Side-chain swaps in a minibinder designed against PncC

The target was nicotinamide-nucleotide amidohydrolase PncC from Alphaproteobacteria.

Target sequence: MPSYKKIINELIKRNFSISVAESCSGGQLSSTITKVSGVSKIFNMGIITYSNQAKSKLLKVPISKIIKHGAVSKEVALSMVLNLAKLSKSKICISTTGISGPSGGSKNKPVGLVYIGIKFNKQVFVVKNIFIGDRKKIQNDTVNCALQTIKELI

Starting binder sequence: MSYIQQEYFKFLPDDEGSLLEMLGAFQRKLARALAEPNQEIVERALRAAIAEIEAALRRVRRARR

Predicted structure:
């Protein structure tokens, strides 16, 4: 059984609701979650806030925070996940924002930089990653990292 | 997953019960990383995170004495 199926089936068994707010992962986290039969019991929403405007309008991420820190930052990943939690009322919330490449990187924010925000009960944190690989690998690693982190929390 | 770097930014609770839950979760993640080869980047990130949680626990326990 693929590892994502085992993780999602455990959420279903425990009735742990989950929502996601995706930027760089482009809907792949939502798609992976919905591959599991019975997931409608626990998957509330997946929001793809790919642009800065979408982060502000749909998740109420302050524009000033995006301007100050950039969209790919721990501060924006945190704002996305906390506001998703308020909106969805889900027990588990995940946000993703990063640079999948091949373009869009800089010296200080290279291709492969991905922030993953997590909220579960009082546990709130952001995981900064710099992944290795092409666009497809970075996106896949983002999804796998997010789901593996949830596995260790539950 | 293939990493150059990984780091956790935690927003720690101030009660012992929640800190113990968080510590357990991060210890389980570390144990998984130690069971696999070539996980030095992940191990380092988790050990740093665990140390921060442990420091918070010591502060909470000292305040209750």
């Amino acid at each position: 059984m693929p590892s994502y199926k085992k993780i999602i089936n455990e959420l279903i068994k425990r009735n742990f609701s989950i929502s996601v707010a995706e930027s760089c992962s482009g809907g792949q986290l939502s798609s992976t979650i919905t591959k599991v039969s019975g997931v409608s019991k626990i998957f509330n929403m997946g929001i793809i806030t790919y642009s800065n405007q979408a982060k502000s309008k749909l998740l109420k991420v302050p524009i000033s925070k995006i301007i100050k820190h950039g969209a790919v930052s721990k501060e924006v990943a945190l704002s996305m996940v906390l506001n998703l939690a308020k909106l969805s009322k889900s027990k588990i919330c995940i946000s993703t924002t990063g640079i999948s490449g091949p373009s869009g990187g800089s010296k200080n924010k290279p291709v492969g930089l991905v922030y993953i925000g997590i909220k579960f009960n009082k546990q709130v944190f952001v995981v900064k990653n710099i992944f290795i690989g092409d666009r497809k690998k970075i996106q896949n690693d983002t999804v796998n990292c997010a789901l593996q982190t949830i596995k260790e929390l539950i | 997953m293939s990493y150059i770097q990984q780091e956790y930014f935690k927003f720690l609770p101030d009660d012992e019960g929640s800190l113990l839950e968080m510590l357990g979760a991060f210890q389980r993640k570390l144990a998984r990383a130690l069971a696999e080869p070539n996980q030095e980047i992940v191990e380092r990130a988790l050990r740093a995170a665990i140390a921060e949680i442990e420091a918070a626990l010591r502060r909470v326990r000292r305040a209750r004495r």

All structures and binding outcomes described here were predicted computationally, and none was measured.

The first variant placed threonine in place of the binder's Tyr8 and lysine in place of Pro13, and it scored far below the starting design. Tyr8 had rested on the target's Phe125 and Val127, whereas Pro13, in a loop, only grazed Lys122. The variant had no reliable predicted pose. Loss of aromatic cover over two hydrophobic residues was a plausible cause, although removing the proline could also have loosened the loop.

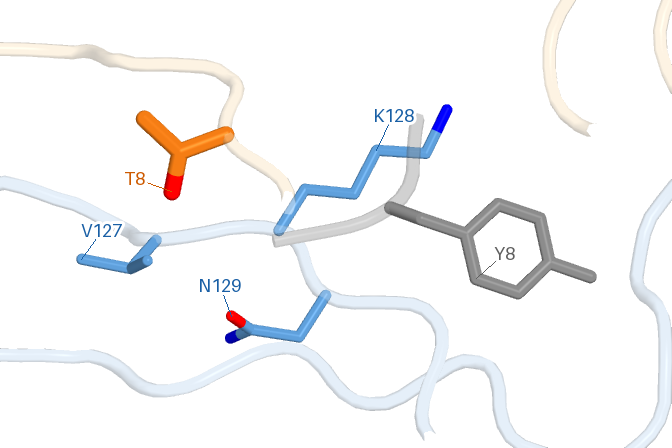
Threonine in place of Tyr8 near target Val127, Lys128 and Asn129, with the old binder overlaid on the new pose, the old side chain gray, the new one orange and target residues blue. In every panel, a dashed line is a polar contact in that particular model; a bond that most other predictions lack is treated as absent in the text.

With tryptophan in place of both Ile4 and Glu21, the binder scored about level with the start, which remained the running best. Trp4 kept the backbone hydrogen bond to target Ile130 and the packing on Ile130 and Ile132. Trp21 lay against target Phe120 and Gln123, where glutamate had only brushed Gln123, but the added contact brought no evident net benefit.

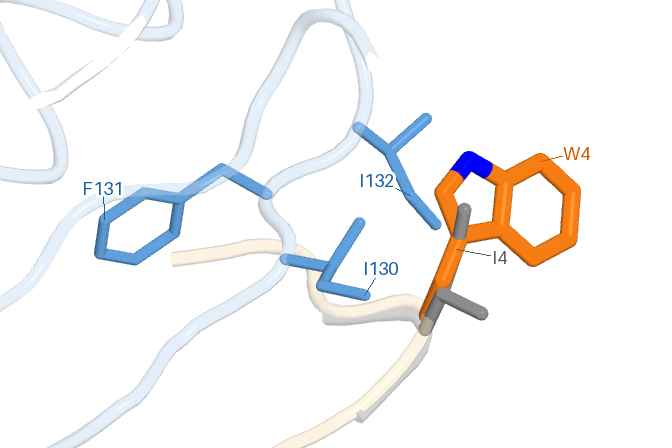
Tryptophan in place of Ile4, beside target Ile130, Phe131 and Ile132.

Leucine in place of Phe26 scored far below the running best. From the binder's helix, Phe26 had packed against target Phe125, and without it the binder could not be placed with confidence. Since leucine is also hydrophobic, the position appeared to need the size or flat face of the ring.

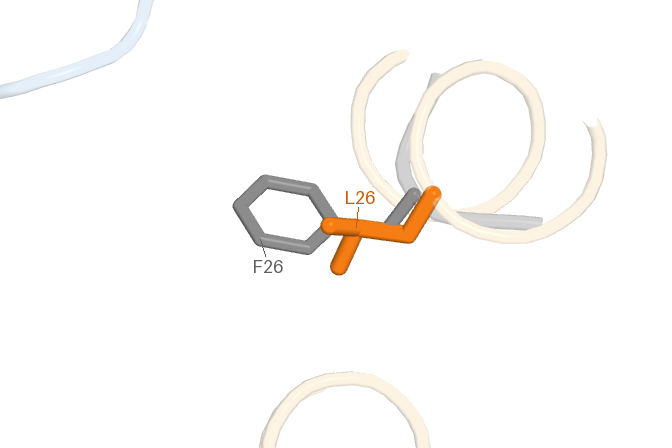
Leucine in place of Phe26, with the old binder overlaid on the new pose.

Asparagine in place of Met22, together with glutamate in place of Arg32, also scored far below the running best. Met22 had lain on target Gln123 and Phe125, and Arg32 had formed a salt bridge with Glu152 while sitting near the like charge of Lys151. No dependable complex emerged. A polar group beside Phe125 or repulsion from Glu152 could each have been responsible.

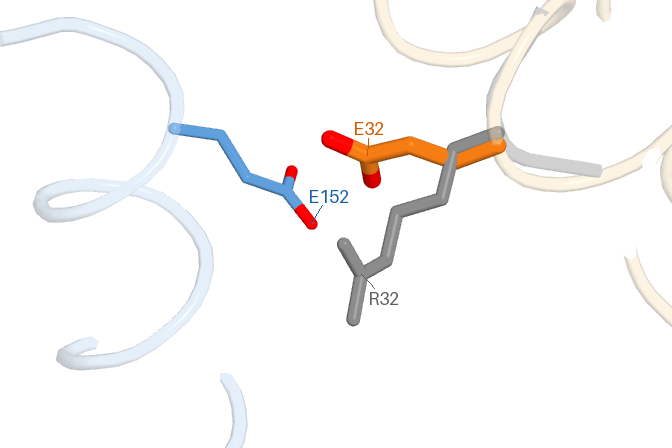
Glutamate in place of Arg32 near target Glu152, with the old binder overlaid on the new pose.

A variant with arginine in place of Met22 and isoleucine in place of Ala25 scored below the running best. Arg22 hydrogen bonded to target Gln123 and the backbone of Val124 but gave up the packing on Phe125. Ile25 kept alanine's contact with target Leu153 and also reached Gln123. Elsewhere, the binder's Asp15 and Ser18 lost their hold on target Lys122. The new contacts apparently did not repay these losses.

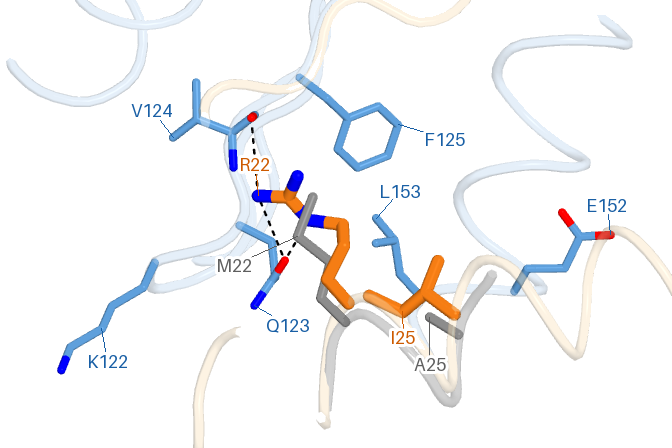
Arginine in place of Met22 and isoleucine in place of Ala25, with target Lys122 to Phe125, Glu152 and Leu153.

Alanine in place of Phe9 and tryptophan in place of Pro13 left the design scoring far below the running best. Phe9 had packed against target Lys74 and Lys128 while its backbone paired with Val126. The new binding mode was uncertain. Alanine could hardly have covered the hydrocarbon stems of those lysines, though a bulky residue in the loop may have contributed too.

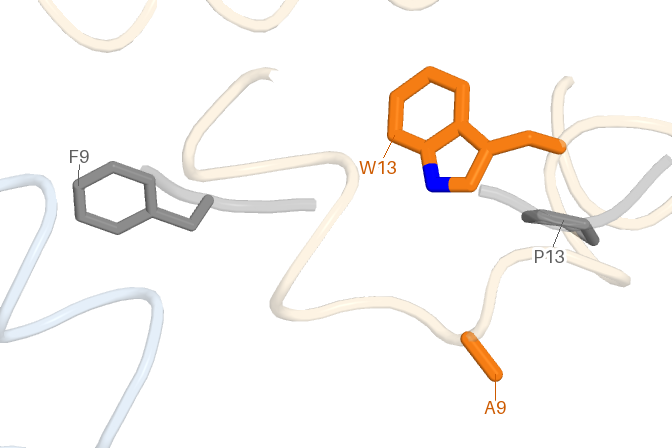
Alanine in place of Phe9 and tryptophan in place of Pro13, with the old binder overlaid on the new pose.

Tyrosine in place of Phe9, made alone, scored far below the running best. A single added hydroxyl was enough to leave the pose unresolved. This suggested that the site by target Lys74 and Lys128 either lacked room for it or buried it without a hydrogen-bonding partner.

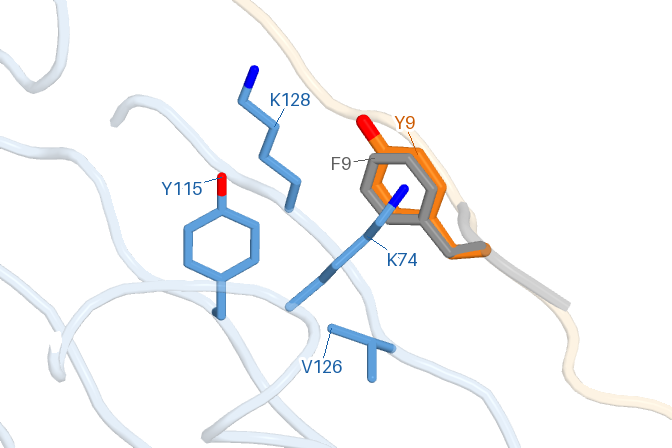
Tyrosine in place of Phe9, among target Lys74, Tyr115, Val126 and Lys128.

Glutamate in place of Gln5, combined with isoleucine in place of Ala25, scored far above the starting design and became the running best. Glu5 retained the backbone pairing and packing with target Ile130 and added a salt bridge to Lys128, while Ile25 again spanned Gln123 and Leu153. The binder's Ser2 gained a hydrogen bond to target Lys137, and its Ser18 and Glu21 engaged Gln123. Charge pairing and fuller packing were both plausible contributors, but neither swap was tested alone. The result also pointed to Arg22 as the likelier liability in the earlier variant containing Ile25.

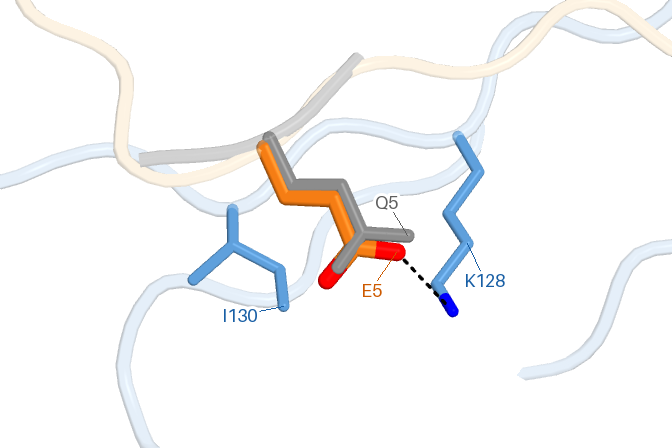
Glutamate in place of Gln5, beside target Lys128 and Ile130.

With isoleucine in place of Glu5 and leucine in place of Glu7, the design scored far below the new running best. Glu5 had supplied the salt bridge to target Lys128, and Glu7 had bonded to that residue through the backbone. No trustworthy pose was obtained. Removing two acidic groups near the lysine may have mattered, although the starting design had held its pose with a neutral, polar glutamine at position 5.

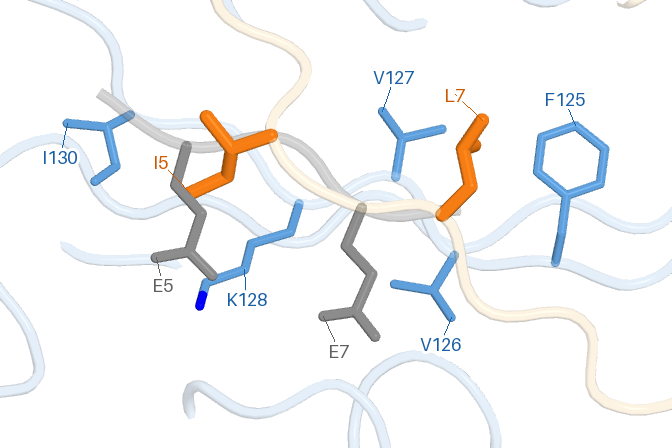
Isoleucine in place of Glu5 and leucine in place of Glu7 near target Phe125 to Lys128 and Ile130, with the old binder overlaid on the new pose.

Tyrosine in place of Lys29 scored far below the running best. The lysine had made a hydrogen bond to target Thr149 and a salt bridge with Glu152, whereas tyrosine merely leaned on Gln148 and Glu152. The binder's Asp15 and Ser18 also lost contact with target Lys122, suggesting that the large ring disturbed the seating of the helix.

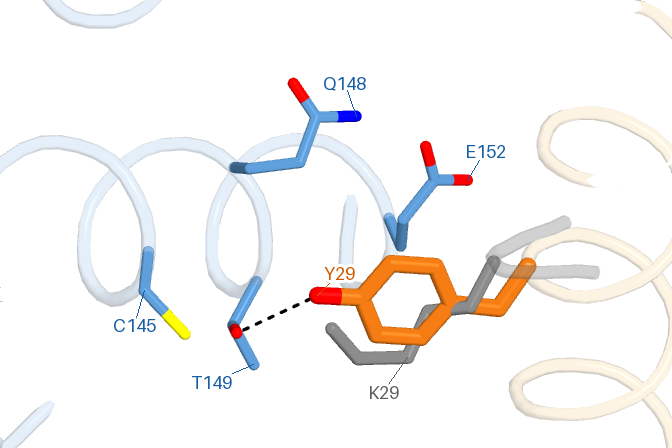
Tyrosine in place of Lys29, facing target Cys145, Gln148, Thr149 and Glu152.

Pairing glycine in place of Gln6 with lysine in place of Ser18 gave a variant that scored far below the running best. Gln6 had packed on target Val127 and hydrogen bonded to Asn129, and Ser18 had sat against Lys122 and Gln123. The prediction settled on no convincing arrangement. Glycine removed a contacting side chain and lysine brought a like charge toward target Lys122, so either could have done the damage.

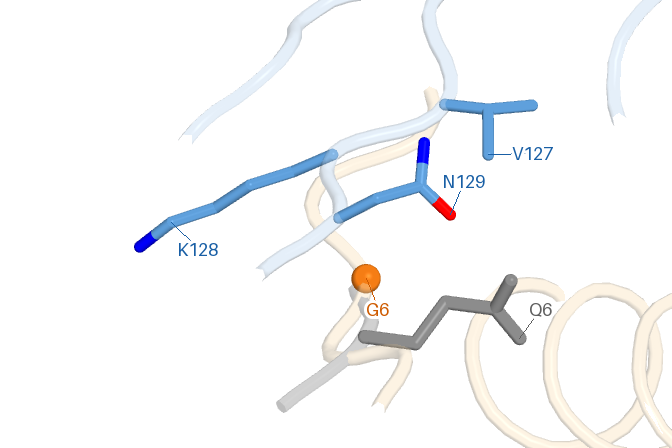
Glycine in place of Gln6, opposite target Val127, Lys128 and Asn129.

Valine in place of Phe11 scored above the running best and was carried forward. It preserved the backbone bond to target Val124 and the packing on Leu78 and Val124, while giving up the ring's contacts with Phe125 and Val126. The binder's neighbouring Lys10 now settled onto target Phe125. Valine favors strand conformations, and its smaller size may have let this end of the strand fit more comfortably.

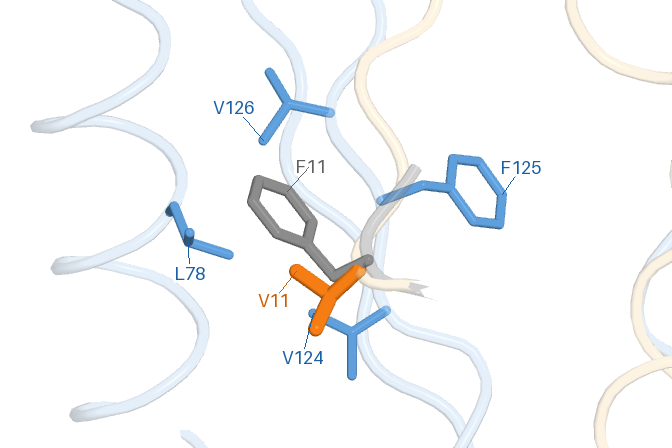
Valine in place of Phe11, with target Leu78, Val124, Phe125 and Val126.

A variant with glycine in place of Ile4 and leucine in place of Lys10 scored above the running best and replaced it. Gly4 kept the backbone bond to target Ile130 but lost the packing on Ile130 and Ile132. Leu10 lay on target Phe125, as lysine had. A fully hydrophobic partner for that ring was a reasonable explanation, but the two swaps were not separated. Side-chain packing at position 4 appeared dispensable.

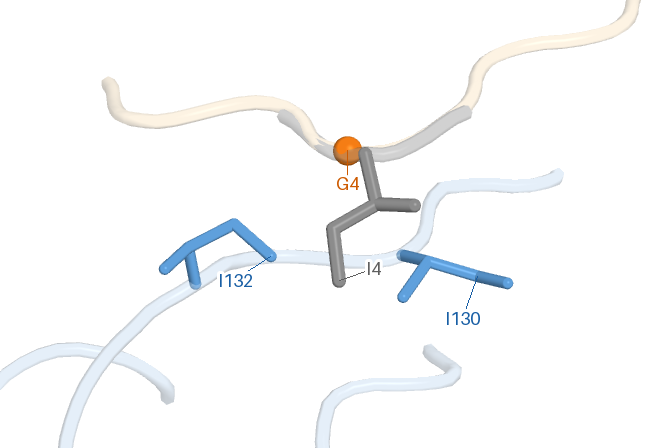
Glycine in place of Ile4, beside target Ile130 and Ile132.

Isoleucine in place of Tyr8 and histidine in place of Lys29 together scored on a par with the running best and were not kept. Ile8 covered target Phe125 and Val127 as tyrosine had, so an aromatic ring seemed unnecessary there. His29 still touched target Glu152 but lost the salt bridge and the hydrogen bond to Thr149. Unless Ile8 masked a cost, losing those bonds could not by itself explain the earlier result with Tyr29.

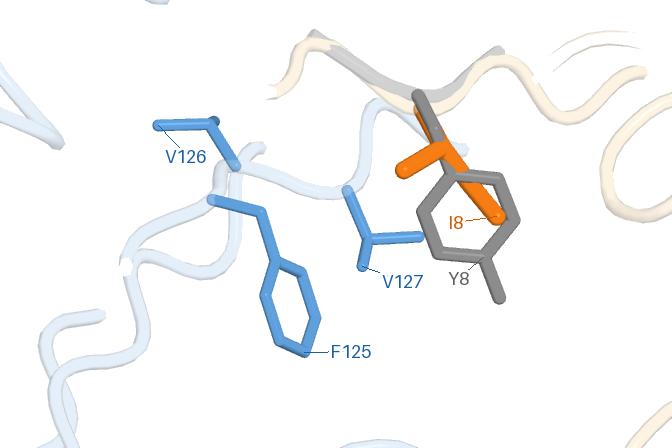
Isoleucine in place of Tyr8, over target Phe125, Val126 and Val127.

With arginine in place of Gln6, the binder scored below the running best. Arg6 still packed on target Val127 and hydrogen bonded to Asn129. However, the binder's Ser2 lost its bonds to target Lys137 and Asp141, and its Tyr3 came away from Asn129. The longer, charged side chain may have displaced the binder's amino terminus.

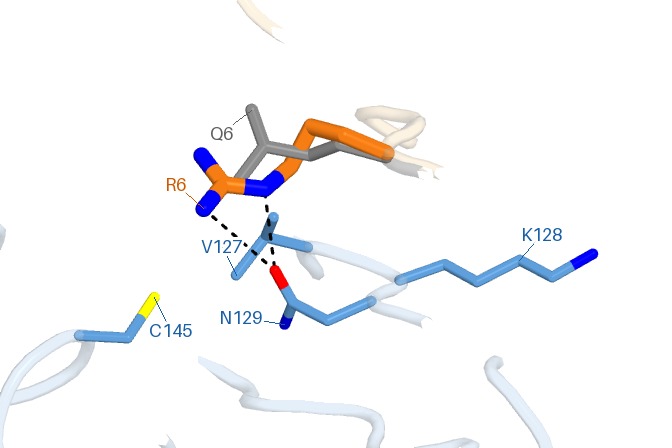
Arginine in place of Gln6, with target Val127, Lys128, Asn129 and Cys145.

Phenylalanine in place of Met22 scored about the same as the running best and was not adopted. In this background methionine contacted only target Gln123, and the ring reached Phe125 as well. Set beside the asparagine and arginine variants, each of which carried a second swap, this was consistent with a preference for a hydrophobic residue.

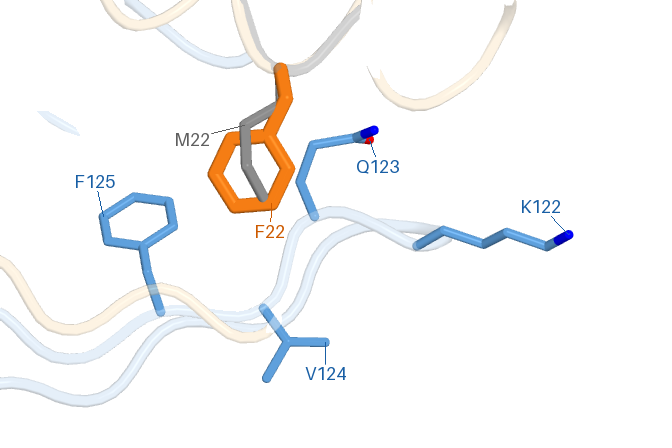
Phenylalanine in place of Met22, alongside target Lys122, Gln123, Val124 and Phe125.

Histidine in place of Phe9 with asparagine in place of Phe26 scored far below the running best. More polar groups replaced the rings that had lain on target Lys74 and Lys128 and on Phe125, and the binder's position became uncertain. This agreed with the sensitivity each site had shown when changed alone.

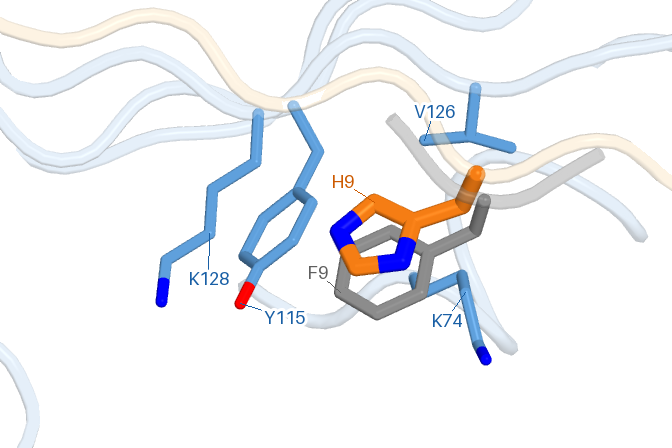
Histidine in place of Phe9, among target Lys74, Tyr115, Val126 and Lys128.

Tryptophan in place of Glu7 scored roughly level with the running best, which was retained. Both residues made only a backbone hydrogen bond to target Lys128. Such tolerance suggested that the earlier drop with Ile5 and Leu7 had come mainly from position 5.

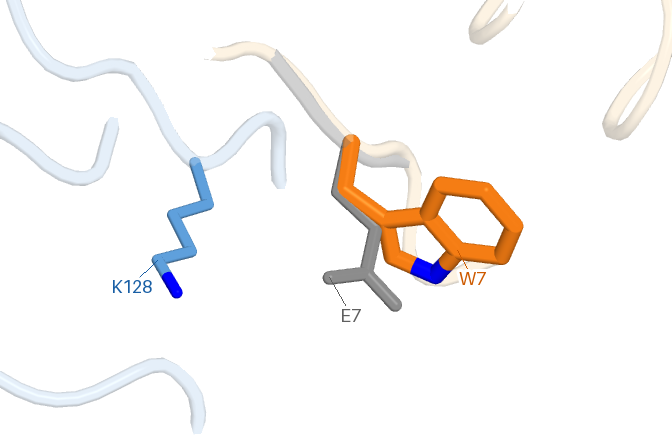
Tryptophan in place of Glu7, beside target Lys128.

The best design overall carried glycine in place of Ile4, glutamate in place of Gln5, leucine in place of Lys10, valine in place of Phe11 and isoleucine in place of Ala25. It scored far above the start, and its interface was predicted with confidence.

Final binder sequence: MSYGEQEYFLVLPDDEGSLLEMLGIFQRKLARALAEPNQEIVERALRAAIAEIEAALRRVRRARR

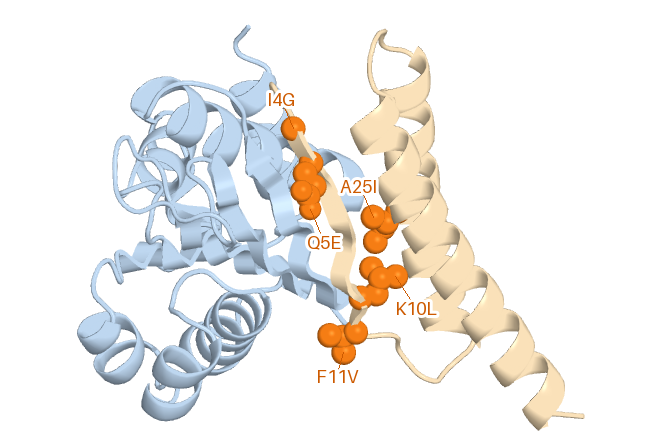
The final complex, with the target pale blue, the binder pale orange and the side chains that differ from the start as orange spheres.

Taken together, the predictions favored a binder strand paired through its backbone with target Val124, Val126, Lys128 and Ile130, supported by a helix lying across Gln123, Phe125 and Leu153. The clearest side-chain requirements were phenylalanine at binder position 9, against target Lys74 and Lys128, and at position 26, against Phe125. Around them, the predictions favored compact valine at 11 and, on less direct evidence, hydrophobic residues at 8, 10, 22 and 25. The favored polar arrangement placed the binder's Glu5 by target Lys128, its Gln6 by Asn129, and its Lys29 and Arg32 by Glu152, although histidine was tolerated at 29 alongside Ile8.

Binder positions 4 and 7 appeared to contribute mainly backbone bonds and accepted very different side chains. The predictions argued against even conservative swaps at 9 and 26, against arginine at 6 and against tyrosine at 29. From paired swaps only, they also cautioned against isoleucine at 5, threonine at 8, polar residues at 22 and an acidic residue facing target Glu152.